The target is an HTH luxR-type domain-containing protein from Anaerolineae, possibly a single domain of it: MSNSKTDTKIQMKLHLTPRQRQCLHLTARGLTAKATALHLGISERMVRMHLEGARLRLTAGSTAQAIYLATKMGII

The starting binder is a 116-residue nanobody, numbered sequentially rather than by an antibody scheme: EVQLQASGGGLVQAGGSLRLSCAASRSISDFIVMGWYRQAPGKQRELVASIISGGITNYPDSVKGRFAISRDNAENTVYLQMNSLKPEDTAVYYCNTLDSSANRFWGQGTQVTVSS

The predicted pose of the binder on its target:
């Protein structure tokens, strides 16, 4: 059991890494991959890799679906 | 075209503070991302602070809690407050912006030297 009581309804192993969460959150706020990369101090390729990882973890077919799911689950 | 003028560097003893300024030649309200980078001799340039138009900031662990980025739209200026300075903070500091048209702009560097 890796999380606090506030995460009880997600009791699955569906955790985004800190970078995956950051990239997905900034994308949800409307930043492009380029703007996200600049803000986080990483390459654009790295941003795209983190977004792909987030999609896989959420079983989402697109970044838009990943944002929707993550927002509904309260993890961004 | 945007010109960025970084200033405020200097020599300071460890534990001291400095405030860097980055003045822009046009309104900073059009910038999506504004940030400060530093480069020490022989090292790659690294991000030390960033702020987006919505106010979210980002700092690497090496400066978190000691550095604070802010902006003043009326003065068209982005600031970096640097507290509890350490010799390892010695570097040339550069400001950088990304505007709403995805154009990136870099300022000239300002030297910060922290003596022990």
């Amino acid at each position: 059991m890796s999380n606090s009581k506030t995460d009880t309804k997600i009791q699955m192993k569906l955790h985004l890494t800190p970078r995956q969460r950051q990239c997905l959150h900034l994308t949800a706020r409307g930043l492009t991959a380029k703007a996200t990369a600049l803000h986080l101090g990483i390459s654009e390729r790295m941003v795209r890799m983190h977004l792909e990882g987030a999609r896989l973890r959420l079983t989402a077919g697109s970044t838009a679906q990943a944002i929707y799911l993550a927002t509904k689950m309260g993890i961004i | 075209e945007v010109q960025l003028q970084a200033s405020g560097g200097g020599l300071v003893q460890a534990g001291g503070s400095l405030r860097l300024s980055c003045a822009a030649s046009r309104s900073i309200s059009d910038f999506i991302v504004m940030g400060w980078y530093r480069q020490a001799p022989g090292k790659q340039r690294e991000l030390v602070a960033s702020i987006i138009s919505g106010g979210i900031t980002n700092y690497p662990d090496s400066v978190k809690g000691r550095f604070a980025i802010s902006r003043d739209n009326a003065e068209n200026t982005v600031y970096l407050q640097m507290n509890s300075l350490k010799p390892e903070d010695t570097a040339v500091y550069y400001c950088n912006t990304l505007d709403s048209s995805a154009n990136r702009f870099w300022g000239q560097g300002t030297q910060v030297t922290v003596s022990s």

The site is largely helical and runs from target Arg29 to Gly41. Binder Val33 in CDR1 lies against target Ala35, Leu38 and His39. CDR2 gathers around target His39, CDR3 covers target Lys34 to Leu38, and framework residues Tyr37 and Leu47 meet the target between Leu38 and Gly41. All structures and binding outcomes here come from computation, not experiment. Each mutant is built on and compared with the parent sequence, the best design so far.

The first mutant carries p.Ile56His, at a CDR2 position that rests against target Arg29. It is predicted to bind more tightly and becomes the parent sequence. His56 contacts target Leu26 and hydrogen-bonds to target His39, suggesting that this spot rewards a side chain capable of polar interactions.

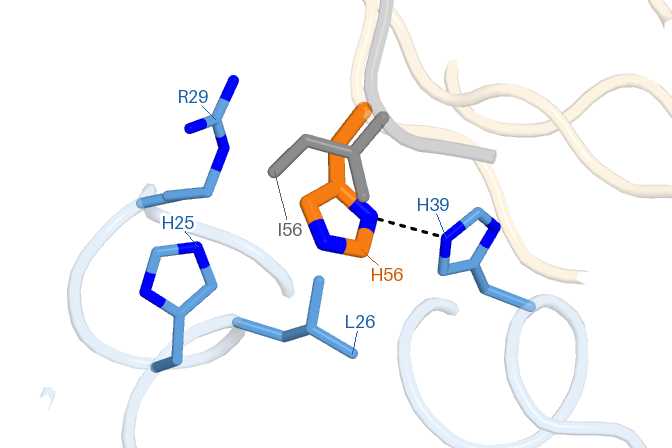
Close-up of p.Ile56His (old side chain gray, new orange) with target His25, Leu26, Arg29 and His39 (blue). Only one of the repeated predictions is pictured each time, with dashes for its possible hydrogen bonds; the text counts only contacts that most of the models share.

In p.Gly54Tyr, a ring is added to a CDR2 glycine whose backbone hydrogen-bonds to target Arg29. Predicted binding is about the same, so Gly54 stays. Tyr54 lies against that arginine, but the backbone bond and the contact of binder His56 with target Leu26 are lost, perhaps offsetting the gain.

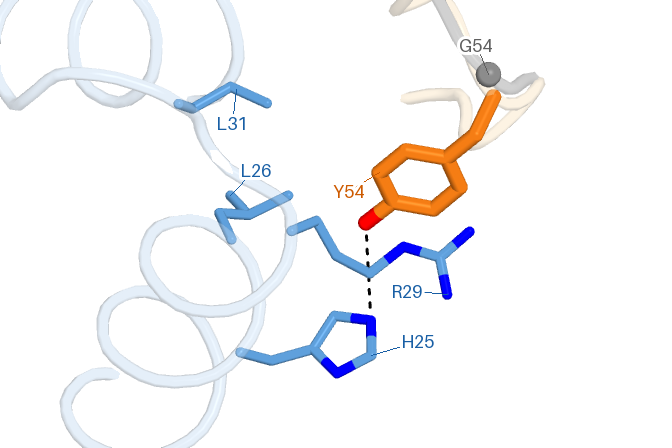
The p.Gly54Tyr change near target Leu26, Arg29 and Leu31.

The change p.Ile32Leu alters a CDR1 residue that only grazes target Ala35. The mutant is predicted to bind more weakly and is dropped. Leu32 makes no consistent target contact, and binder His56 loses target Leu26. These small differences do not readily explain the result.

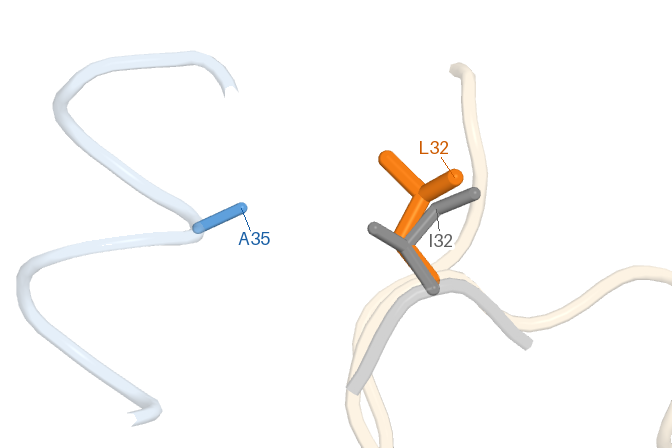
The p.Ile32Leu change beside target Ala35.

Next, p.His56Gly removes the side chain that touches target Leu26 and bonds to target His39. Much weaker binding is predicted, and His56 is retained. No reliable complex emerges, probably because glycine offers nothing to reach the target with and makes CDR2 more flexible.

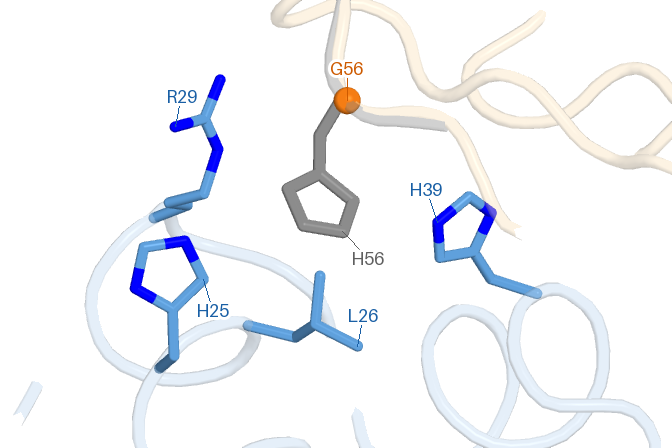
The p.His56Gly mutant laid onto the parent pose, with target Leu26, Arg29 and His39.

In CDR3, p.Ala102Met lengthens a residue whose backbone hydrogen-bonds to target Lys34. This mutant is predicted to bind far more weakly and is discarded. Its position on the target is uncertain, but a long hydrophobic side chain may fit poorly beside target Thr32 and Lys34.

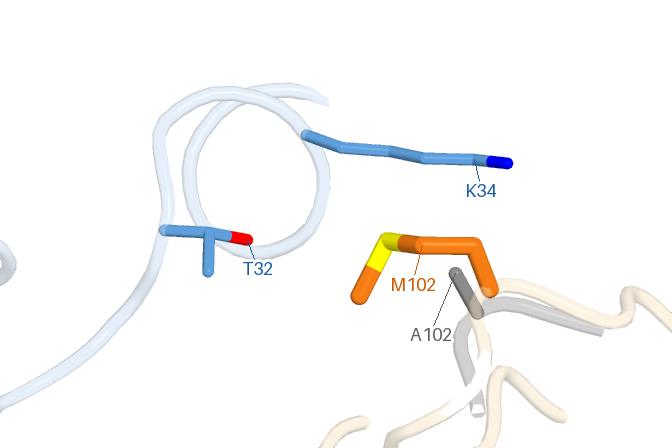
The p.Ala102Met mutant overlaid on the parent pose, near target Thr32 and Lys34.

The CDR2 change p.Ile51Asn affects a residue in only marginal contact with target His39. The prediction is for much weaker binding, so Ile51 stays. The model settles on no clear pose. This position usually faces the nanobody core, where a polar amide could unsettle the support for CDR2.

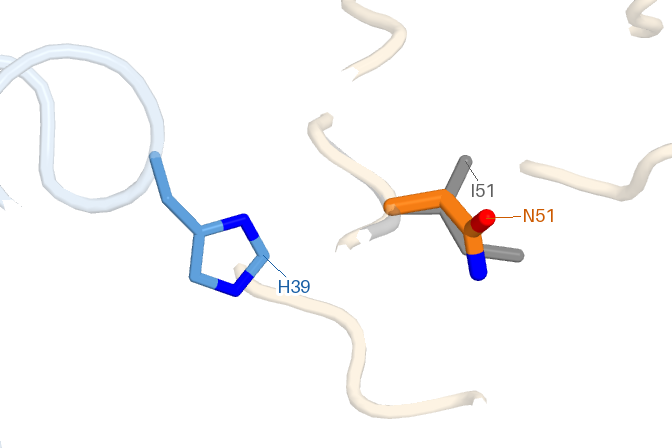
The p.Ile51Asn mutant superposed on the parent pose, beside target His39.

Binder Ser50, also in CDR2, both touches and hydrogen-bonds to target His39, and p.Ser50Leu makes it larger and nonpolar. The mutant is expected to bind far more weakly and is set aside. It cannot be placed with confidence; leucine lacks the hydroxyl and probably crowds the histidine.

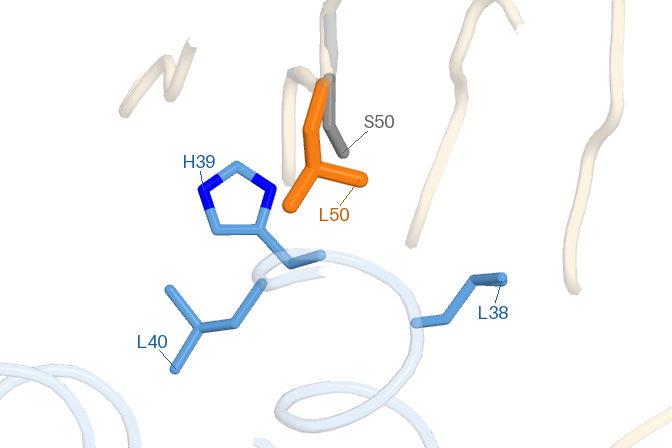
The p.Ser50Leu mutant on the parent pose, with target Leu38, His39 and Leu40.

With p.Leu98Asp, a charge replaces the CDR3 side chain that sits against target Lys34, Ala35 and Leu38. Predicted binding is much weaker, and the change is dropped. No dependable pose is found. Despite the nearby lysine, this patch appears to present mainly hydrocarbon, against which a carboxylate is costly to bury.

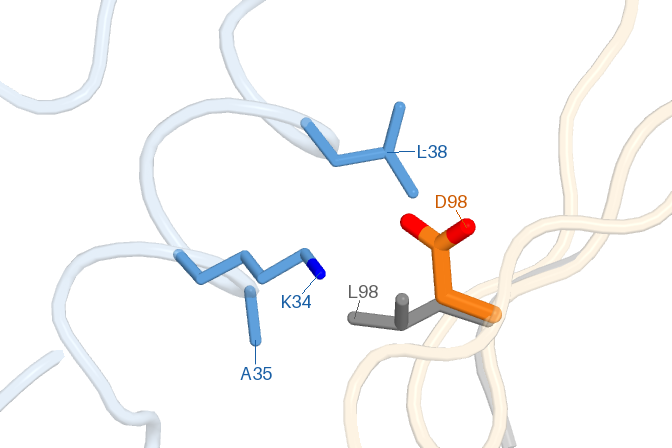
The p.Leu98Asp mutant overlaid on the parent pose, with target Lys34, Ala35 and Leu38.

One mutant combines p.His56Ile and p.Asn58Glu in CDR2. In the parent sequence, His56 engages target Leu26 and His39, while Asn58 bonds to the backbone of target His39 and touches that residue and target Leu40. The pair is predicted to bind far more weakly and is not kept. The binding mode is unresolved. Giving up two hydrogen bonds to one histidine may be too costly, but neither change can be blamed alone.

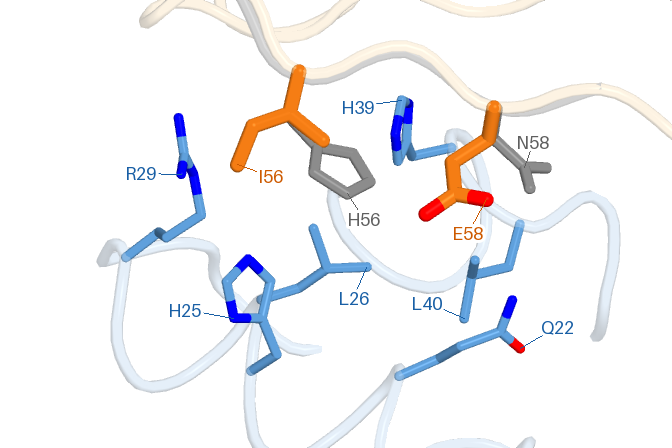
The p.His56Ile and p.Asn58Glu mutant on the parent pose, with target Gln22, Leu26, Arg29, His39 and Leu40.

The single change p.Asn58Tyr replaces the same amide beside target His39 and Leu40. Binding is predicted to be much weaker, so Asn58 remains. The model gives no trustworthy arrangement, possibly because a rigid aromatic ring is too bulky here.

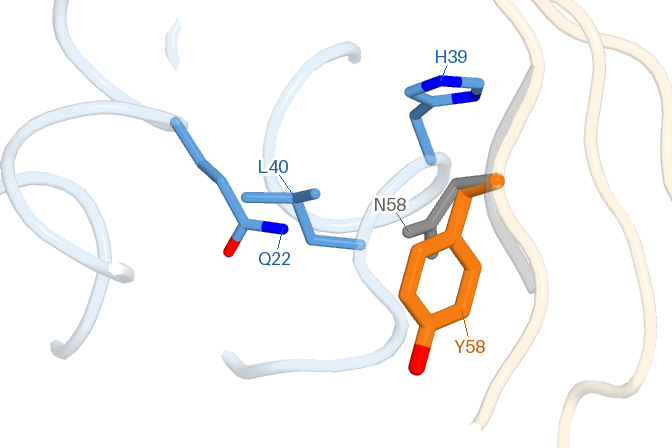
The p.Asn58Tyr mutant laid onto the parent pose, with target Gln22, His39 and Leu40.

In p.Leu98Ile, the residue covering target Lys34, Ala35 and Leu38 is exchanged for its isomer. The mutant is predicted to bind much more weakly and is discarded. Its pose is uncertain. Isoleucine is similarly hydrophobic but branches nearer the backbone, so shape seems to matter as well as chemistry.

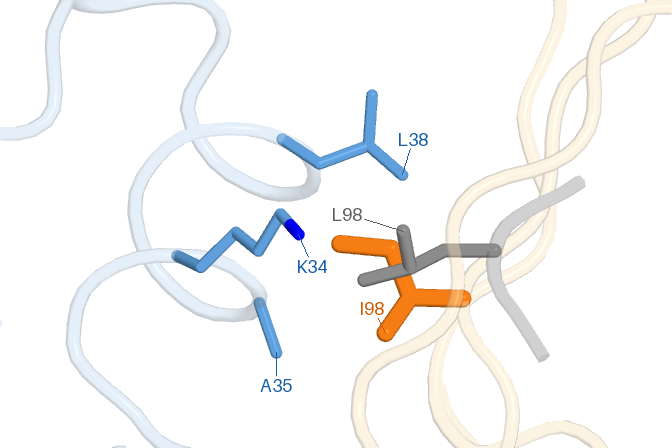
The p.Leu98Ile change with target Lys34, Ala35 and Leu38.

The CDR3 change p.Arg104Lys keeps the positive charge of a residue that, in the parent sequence, touches target Leu38. This mutant is predicted to bind more tightly and is carried forward. Lys104 rests against target Lys34. Binder Tyr37 now touches target Leu38 and regains its starting hydrogen bond to that residue's backbone, and binder Leu47 again meets target Leu40, although binder Leu98 loses target Leu38. The slimmer side chain may let the framework sit closer.

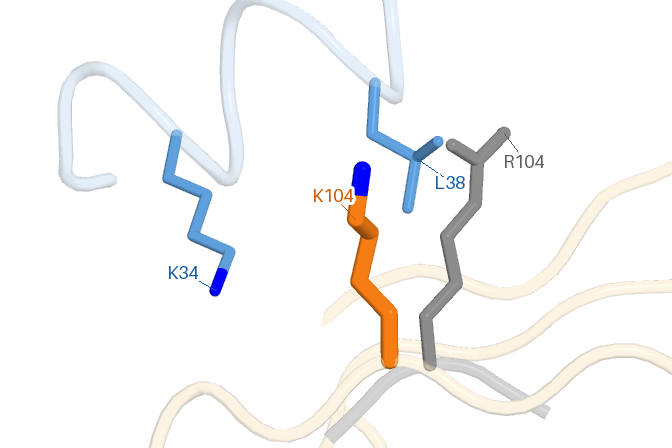
The p.Arg104Lys change with target Lys34 and Leu38.

In the new parent sequence, binder His56 hydrogen-bonds to target His39, and p.His56Glu makes this position acidic. Predicted binding is essentially unchanged, and the histidine is kept. Glu56 instead bonds to target His25 and forms a salt bridge with target Arg29. One set of polar partners can apparently substitute for another.

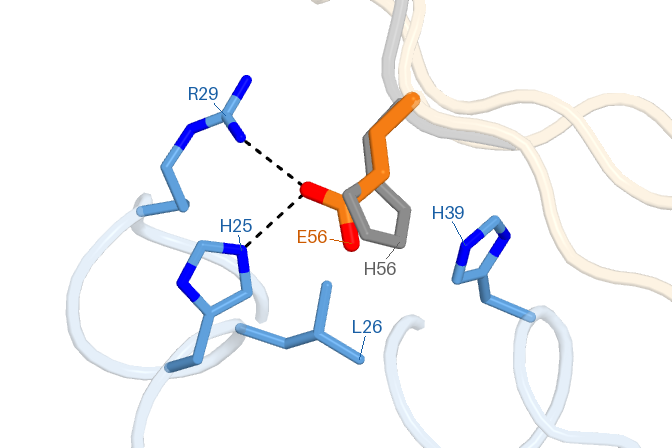
The p.His56Glu change with target His25, Leu26, Arg29 and His39.

The CDR3 changes p.Asn96Ile and p.Ala102Asp are made together, where Asn96 touches target Leu38 and the Ala102 backbone bonds to target Lys34. Tighter binding is predicted, and both enter the parent sequence. Ile96 still contacts target Leu38, now with a nonpolar surface. Asp102 keeps the backbone bond, adds a hydrogen bond to target Thr32, and lies against both target residues. Binder Ile32 also gains target Leu31, and binder Leu98 recovers target Leu38. Each new side chain plausibly suits its neighbors, but their contributions cannot be separated.

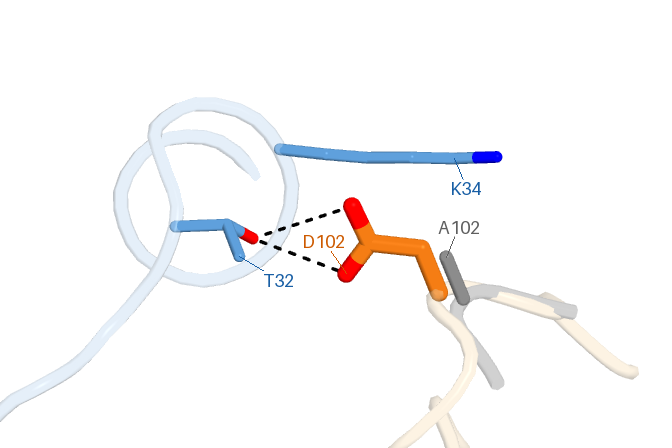
The p.Ala102Asp change with target Thr32 and Lys34.

The change p.Ser50Asn puts an amide in place of the hydroxyl that bonds to target His39. The mutant is predicted to bind far more weakly, so serine stays. Asn50 still touches the histidine and bonds to the backbone of target Leu38 and His39, but binder Leu47 loses target Leu40. Taken with the leucine result, this suggests little room for anything larger than serine, even if polar.

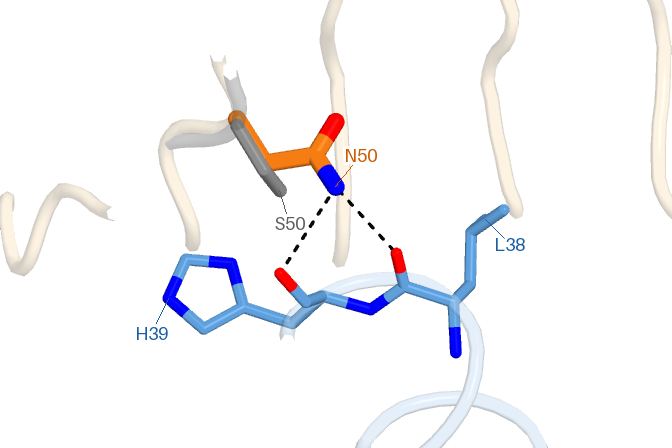
The p.Ser50Asn change with target Leu38 and His39.

Now p.Asn58Glu is made alone, at a residue that touches target His39 and bonds to its backbone. Predicted binding is comparable, and the parent sequence stands. Glu58 bonds to target Gln22 and contacts target His39 and Leu40, apparently an even trade. Glutamate is thus tolerated here, although other differences in the parent sequence prevent pinning the earlier double mutant's result on Ile56.

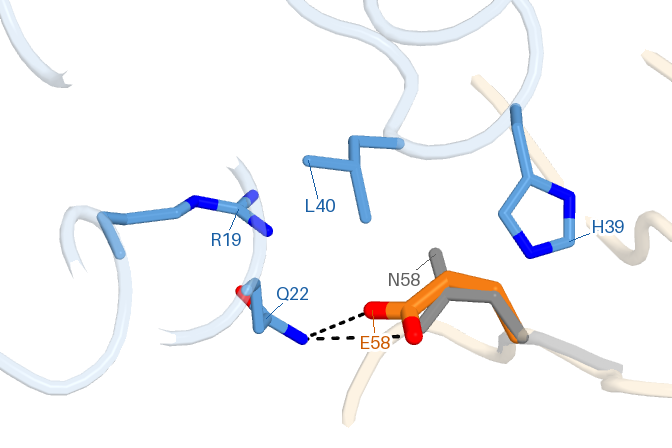
The p.Asn58Glu change with target Arg19, Gln22, His39 and Leu40.

Another mutant pairs p.Ser50Asp with p.Asp102Ser, replacing the serine bonded to target His39 and the aspartate engaging target Thr32 and Lys34. It is expected to bind much more weakly, and neither change is kept. No convincing complex is obtained. The other results at position 50 make Asp50 a suspect, but the loss of Asp102 may also contribute.

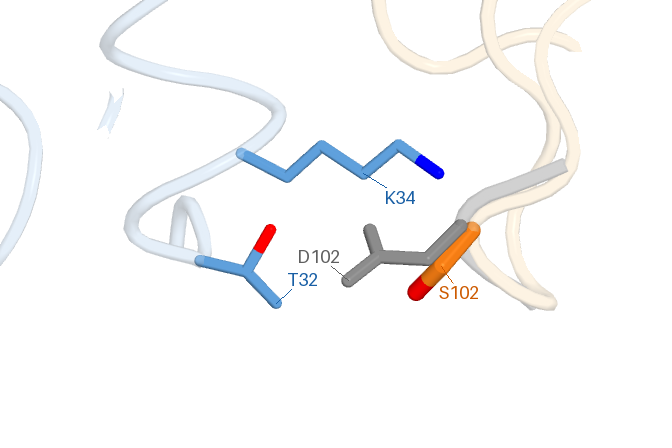
The p.Asp102Ser change on the parent pose, with target Thr32 and Lys34.

In p.Leu98Trp, a large ring system replaces the leucine over target Lys34, Ala35 and Leu38. Far weaker binding is predicted, and Leu98 is retained. Trp98 touches the same residues, but binder Asp102 loses its close contact with target Thr32 and Lys34 and its backbone bond to the lysine. The extra bulk probably displaces that part of CDR3.

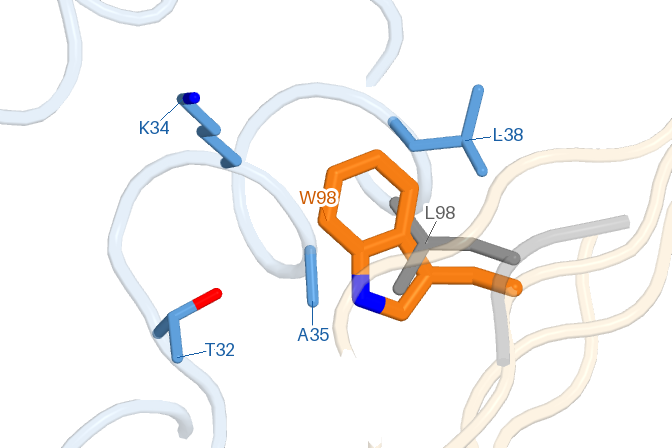
The p.Leu98Trp change with target Thr32, Lys34, Ala35 and Leu38.

The best design carries p.Ile56His, p.Asn96Ile, p.Ala102Asp and p.Arg104Lys. Its interface is modelled with confidence, and it is predicted to bind far more tightly than the starting nanobody.

Its sequence is: EVQLQASGGGLVQAGGSLRLSCAASRSISDFIVMGWYRQAPGKQRELVASIISGGHTNYPDSVKGRFAISRDNAENTVYLQMNSLKPEDTAVYYCITLDSSDNKFWGQGTQVTVSS

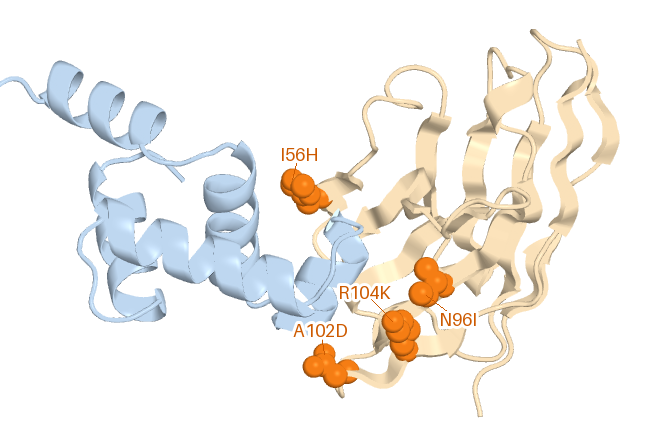
The final complex, with the target pale blue, the binder pale orange and side chains that differ from the start as orange spheres.

The predictions favor a binder that surrounds target His39 with polar groups and covers target Ala35 and Leu38 with closely fitting hydrophobic ones. Around the histidine, they favor a small serine at binder position 50, histidine or glutamate at 56, and asparagine or glutamate at 58. On the hydrophobic patch, they favor leucine specifically at 98, alongside Val33, Tyr37 and Ile96, with Lys104 ending up against target Leu38 as well. Asp102 suits the polar edge at target Thr32 and Lys34, although its benefit is seen only together with Ile96. The isoleucines at binder positions 32 and 51 are best kept despite their limited target contact. The predictions disfavor larger residues at 50, glycine at 56, tyrosine at 58, methionine at 102, and added charge, added bulk or altered branching at 98.